Client: What chemical problem does this site on the arginine repressor from Gemmatimonadota pose for a minibinder?

Consultant: It mixes greasy side chains with charged ones and polar backbone. A binder must cover the grease without leaving polar groups buried and unpaired. The structures, and the effects of each replacement, are all computed rather than measured.

Client: The target is: MKIQRHAAILRVVRERRIESQDELREALSEEGFVVTQATLSRDIRELGLAKLADPQGGAYYAHPHRAALRPDLAQVLPALLVSVDGVGPLLVLKTASGSAGAVTEALDQAGWGEIMGTIAGDDTVLVITRSQKLREAIASRIEDLVRK

The starting binder is: MSPRKYRYRLLLDPEDLSEEDREVLRVIVEALERFLRENPDISEDMREGIMDAIDDIKRILSQ

A model of the two together, with the target as the first chain:
């Protein structure tokens, strides 16, 4: 069914790094969808998928708007961070108005294990760590990213 | 429930809490409660997020 096939394509490219149509066909086959090259090419076009360049090299299939919505910390912090402060295990990040969500998403993508949790408002992100020592380490790492 | 205006996440494994972990969580709750008292001008969204975090951690500690 076309609807089910399209949902599978979107799920696969979201969850896996797919660099070619052959890889996509193979992944779809693993989920029980057998499609021709012509059908797959049409599906890619209809879904608005594109082959995007990876900053680290190579290319992969993704929806252009979703790829543009996943910025990393090295891009986000110099542009959006206003100040860094802390108290005990709590790190306080002030951001440009309306930007706390983007900073928080970038922190999530960085996968720093020292972070126990985050709370974001409109212009403030509170980062919860297990100790003051870990909070200071994270703060130093953030300040290093902003200087670059 | 209405869409949230704030973002709250805890990365805790409540099934594997040691007694040392519980001490850390108690310190974190006290720090969060103090932050609320000392910063009355934070946005309502931030206040609600902090209160949710406190409630969740206290619930974990009571298990």
């Amino acid at each position: 069914m076309k609807i089910q096939r399209h949902a599978a394509i979107l799920r696969v490219v979201r969850e896996r790094r797919i660099e070619s149509q052959d890889e996509l066909r193979e992944a779809l086959s693993e989920e029980g969808f057998v499609v021709t090259q012509a059908t797959l090419s049409r599906d890619i076009r209809e879904l608005g998928l594109a082959k995007l360049a990876d900053p680290q090299g190579g290319a992969y299939y993704a929806h252009p708007h979703r790829a543009a919505l996943r910025p990393d910390l090295a891009q986000v912090l110099p542009a959006l961070l206003v100040s860094v402060d802390g108290v005990g295990p709590l790190l306080v990040l002030k951001t440009a108005s309306g930007s706390a969500g983007a900073v928080t998403e970038a922190l999530d993508q960085a996968g720093w294990g020292e972070i126990m949790g985050t709370i974001a408002g409109d212009d403030t992100v509170l980062v919860i760590t297990r100790s003051q020592k870990l909070r200071e380490a994270i703060a130093s790492r953030i300040e290093d990213l902003v200087r670059k | 429930m209405s869409p949230r205006k704030y973002r709250y996440r805890l990365l805790l494994d409540p099934e594997d809490l040691s007694e040392e972990d519980r001490e850390v969580l108690r310190v974190i709750v006290e720090a969060l409660e103090r932050f609320l008292r000392e910063n009355p001008d934070i946005s309502e969204d931030m206040r609600e997020g902090i209160m949710d975090a406190i409630d969740d951690i206290k619930r974990i500690l009571s298990q």

Every replacement is in the binder and is compared with the baseline, the best design so far. What does A53→L do in the second helix?

Consultant: It makes neither a better nor a poorer predicted binder, and is not kept. The starting design has no reliable placement on the target, and leucine supplies none.

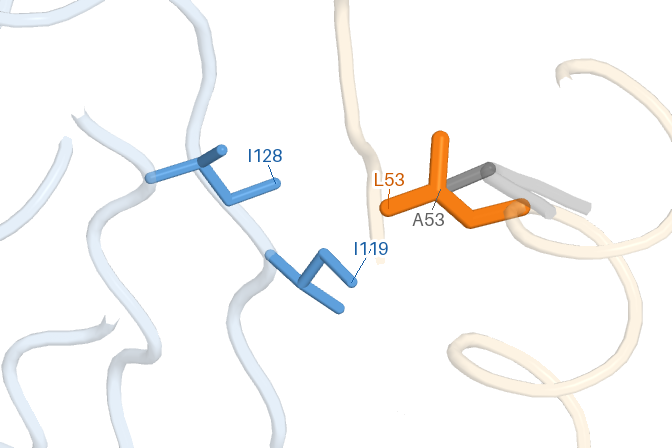
A53→L near target I119 and I128, with the old side chain gray, the new one orange and target residues blue. In every panel, a dashed line is a polar contact in that particular model; the description keeps to bonds found in a majority of the models.

Client: And G49→M, a turn earlier?

Consultant: Predicted binding is about level, so glycine stays. With both placements uncertain, the tie says little about room for a side chain.

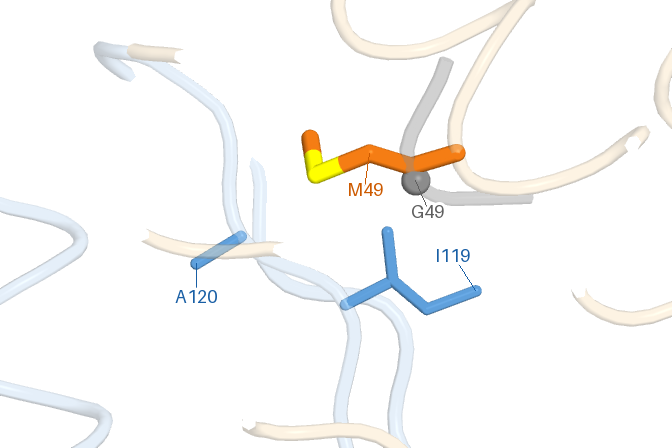
G49→M near target I119 and A120.

Client: What about G49→W?

Consultant: That is a poorer predicted binder. The large ring yields no settled complex, so I can't identify a cause.

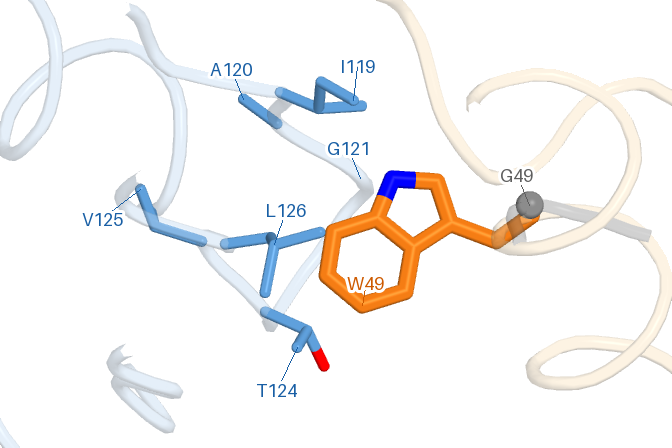
G49→W near target I119, A120 and L126, with the old binder overlaid on the new pose.

Client: L32→K, in the first helix?

Consultant: Lysine makes a poorer predicted binder. It puts a charge in place of a hydrocarbon, but there are no trustworthy contacts to compare.

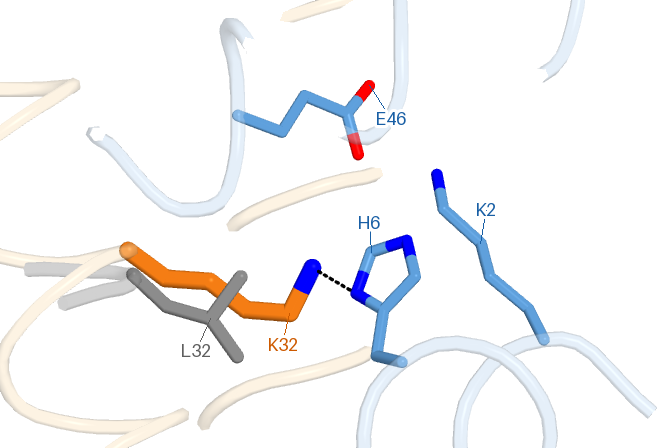
L32→K near target K2, H6 and E46, with the old binder overlaid on the new pose.

Client: How does E15→D fare, in a loop?

Consultant: It is a better predicted binder and becomes the baseline. The complex now has a credible pose, yet D15 makes no consistent contact with the target. Shortening the acid may influence the loop's shape, but the contacts don't explain the gain.

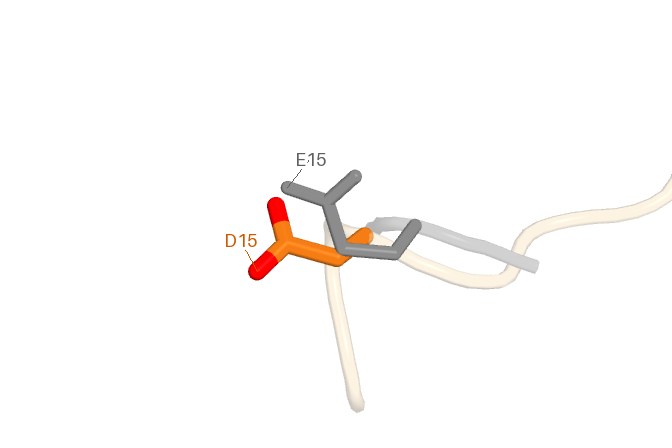
E15→D, with no target residue close enough to draw.

Client: Y8→F, in the binder's strand?

Consultant: The result is a poorer predicted binder. Tyrosine rests against target I119, and with phenylalanine the placement turns uncertain. Only the hydroxyl is removed, so it may matter, though no target partner for it is evident.

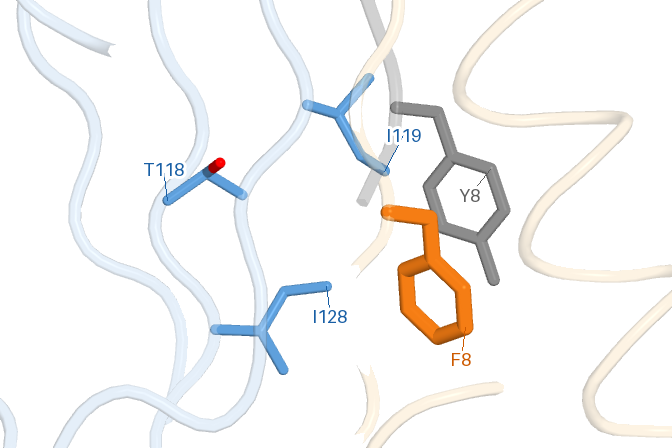
Y8→F near target T118, I119 and I128.

Client: And L32→V?

Consultant: Again a poorer predicted binder, with no dependable pose. Leucine lies against target L90. Since lysine also loses, this position probably needs both leucine's reach and its apolar character.

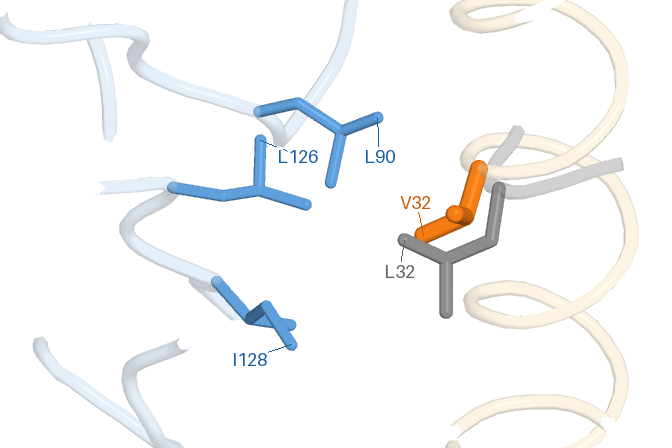
L32→V near target L90, L126 and I128.

Client: What does G49→V do?

Consultant: It gives a poorer predicted binder. Glycine just grazes target I119, and valine unsettles the complex, perhaps by crowding a close approach.

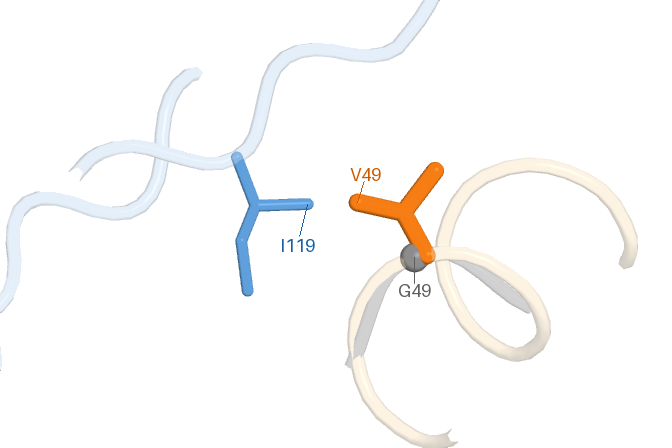
G49→V near target I119, overlaid on the earlier pose.

Client: Y6→F, in the loop before the strand?

Consultant: This variant is a poorer predicted binder and has no clear placement. Tyrosine only brushes target A120 and G121, which hardly accounts for the loss.

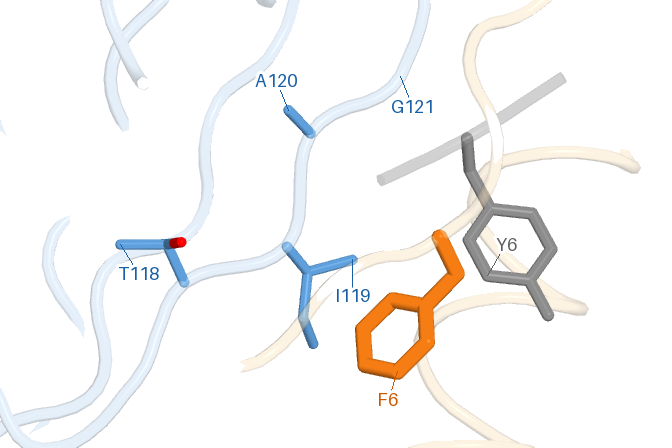
Y6→F near target A120 and G121, overlaid on the earlier pose.

Client: I50→W, in the second helix?

Consultant: Tryptophan makes a far poorer predicted binder. Isoleucine nestles against target I119 and L126, whereas the variant finds no reliable pose. The ring is probably too big for that space.

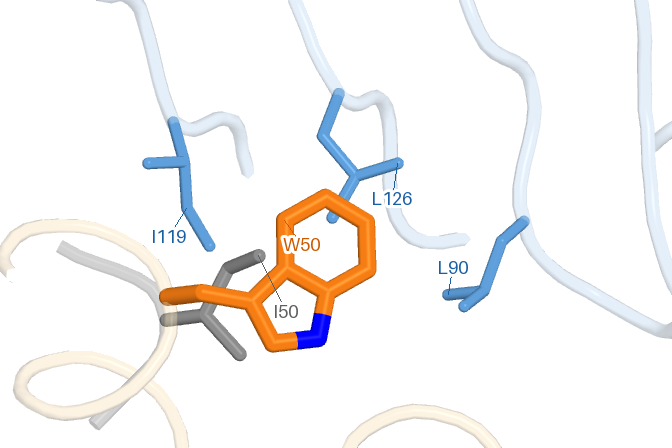
I50→W near target L90, I119 and L126, overlaid on the earlier pose.

Client: What about M46→Q, on the same helix?

Consultant: It too is a far poorer predicted binder. Methionine covers target I119, A120 and T124, and with glutamine the complex is no longer well defined. An amide is likely costly to strip of water against this mostly apolar patch.

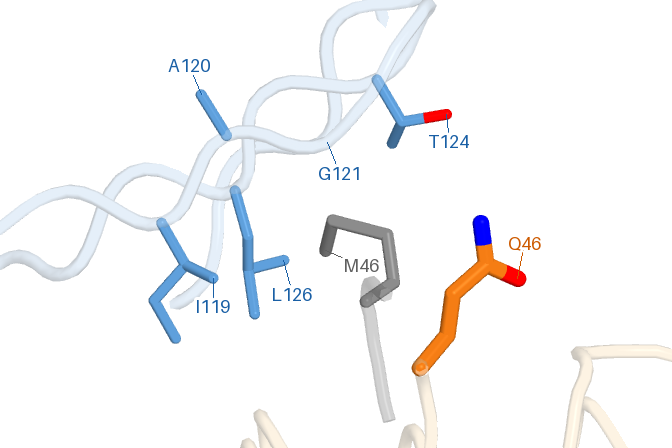
M46→Q near target I119, A120 and T124, overlaid on the earlier pose.

Client: And M46→I?

Consultant: A far better predicted binder results, and it joins D15 in the baseline. Isoleucine meets the same target residues, I119, A120 and T124. Elsewhere, binder V24 now reaches target M116, and binder D45 reaches target G121. A compact, less flexible hydrocarbon may let both helices sit closer.

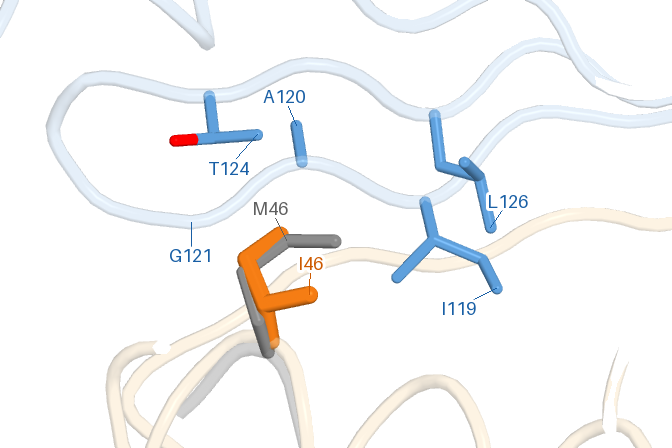
M46→I near target I119, A120 and T124.

Client: D21→W, in the first helix?

Consultant: That makes a far poorer predicted binder. Aspartate forms a salt bridge with target R130. Tryptophan cannot supply that charge, and the placement becomes doubtful, though its bulk may also contribute.

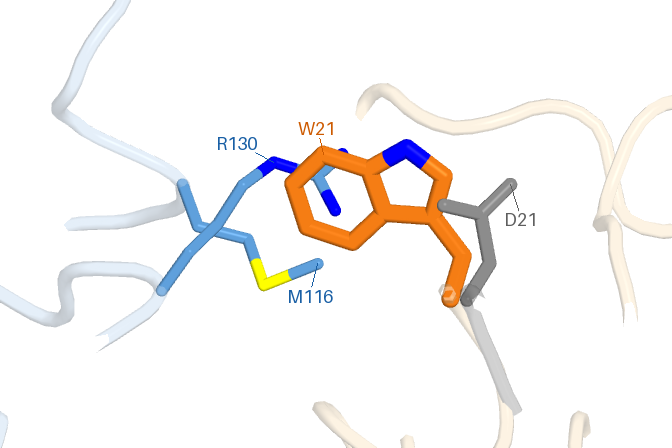
D21→W near target M116 and R130, overlaid on the earlier pose.

Client: What does I46→P do?

Consultant: With proline, the design is a far poorer predicted binder. Isoleucine's fit against target I119, A120 and T124 gives way to an uncertain pose. Proline lacks a backbone amide hydrogen and may distort the helix.

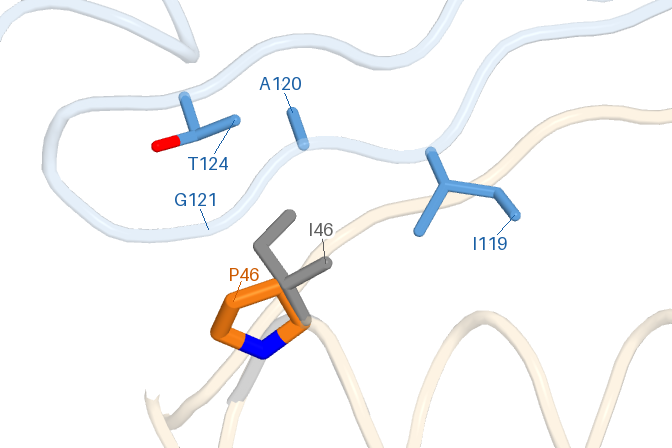
I46→P near target I119, A120 and T124, overlaid on the earlier pose.

Client: L11→F, just beyond the strand?

Consultant: Phenylalanine gives a better predicted binder and is carried forward. Leucine touches target M116 and shares a backbone hydrogen bond with it. The ring keeps both interactions and extends to target I115 and G117, so broader coverage plausibly helps. Binder R7 also gains a salt bridge with target E105, while binder L25 leaves target M116.

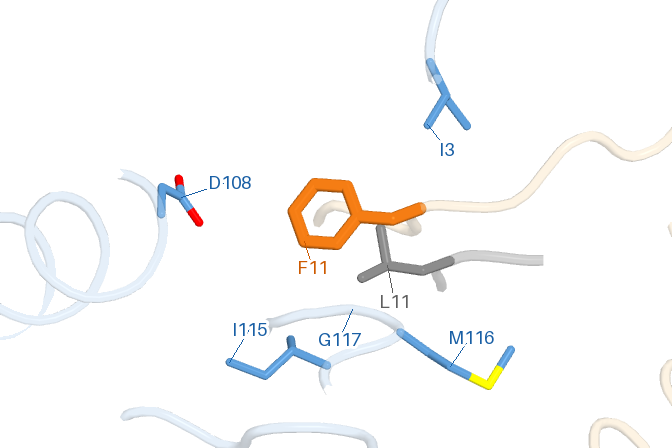
L11→F near target I115, M116 and G117.

Client: What happens with I46→M on this baseline?

Consultant: Restoring methionine makes a far poorer predicted binder. It keeps isoleucine's contacts with target I119 and T124 and adds L126. However, binder F35 loses target V87, and binder D45 loses target G121. The longer chain seems to gain locally at the expense of the overall fit.

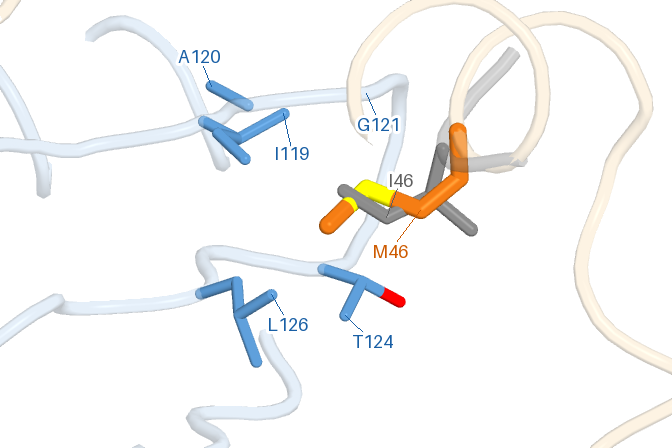
I46→M near target I119, T124 and L126.

Client: And Y6→R?

Consultant: It is a far poorer predicted binder. Tyrosine skims target A120, while arginine finds no lasting partner. Binder L25 and I46 pick up target M116 and G121, respectively, but binder R7 loses its bridge to target E105, and binder F35 leaves target V87. As phenylalanine also loses, tyrosine may support the interface indirectly.

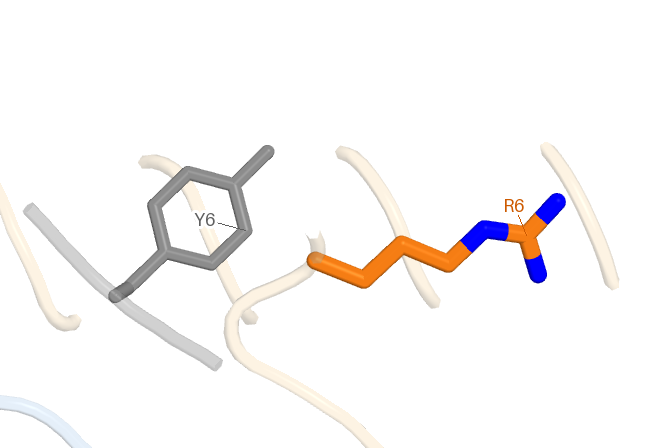
Y6→R, with the old binder overlaid on the new pose and no target residue close enough to draw.

Client: G49→I?

Consultant: This design is a far poorer predicted binder. Isoleucine presses on target I119, which glycine hardly reaches, but binder I46 loses that same residue. The contacts of binder R7 with target E105 and binder D45 with target G121 also go. Bulk here probably props the helix away. That fits valine and tryptophan too, and methionine's tie comes from a design with no reliable pose to disturb.

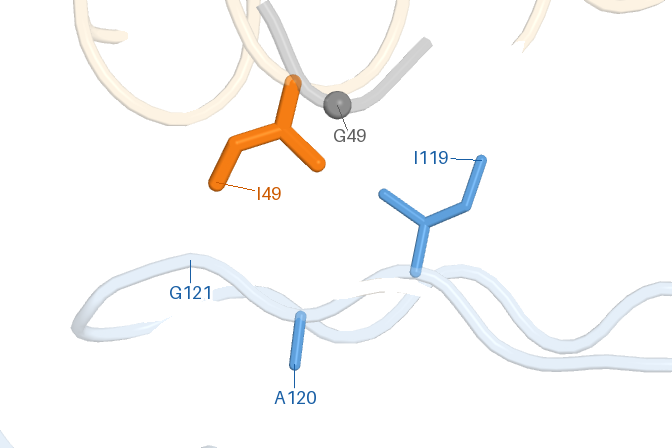
G49→I near target I119, A120 and G121.

Client: What about A53→S?

Consultant: Serine leaves a far poorer predicted binder. Alanine's methyl sits against target I119, which serine scarcely touches, and new contacts from binder L25 to target M116 and binder I28 to target P89 don't compensate. The spot seems to prefer an apolar group, which leucine's earlier tie doesn't contradict.

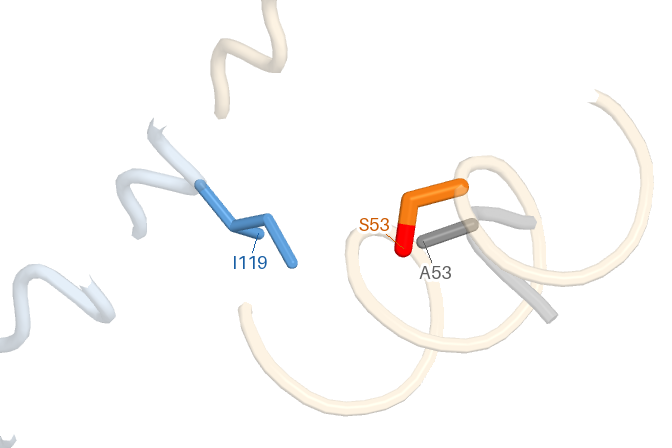
A53→S near target I119.

Client: Which design is best overall?

Consultant: The one combining E15→D, M46→I and L11→F. It is a far better predicted binder than the start, and its modelled interface is well defined.

Its sequence is: MSPRKYRYRLFLDPDDLSEEDREVLRVIVEALERFLRENPDISEDIREGIMDAIDDIKRILSQ

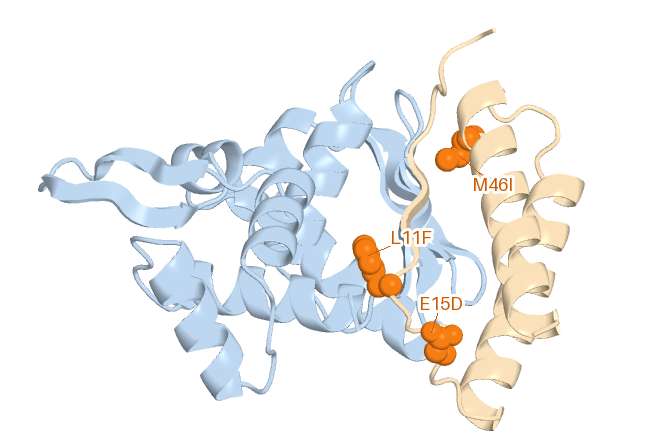
The final complex, with the target pale blue, the binder pale orange and the changed side chains as orange spheres.

Client: So what does this target want from a binder?

Consultant: The predictions favor backbone pairing along its strand, with binder R7, R9 and F11 hydrogen-bonded to target A120, T118 and M116, respectively. An aromatic ring at binder position 11 adds coverage.

They also favor closely fitted apolar side chains. Binder Y8, I46, I50 and A53 surround target I119, with glycine at 49 leaving room. Binder I28, A31, L32 and F35 cover the patch that includes target L90, L126 and I128. Complementary charges complete the interface: binder R7 pairs with target E105, binder R9 with target E105 and D108, and binder D21 with target R130. Of these supporting residues, R7, R9, I28, A31 and F35 are untested by replacement.

In the binder, the predictions favor keeping D15, D21 and the tyrosines at 6 and 8. They argue against bulk at 49 or 50, polar groups at 46 or 53, methionine or proline at 46, and a shorter or charged side chain at 32.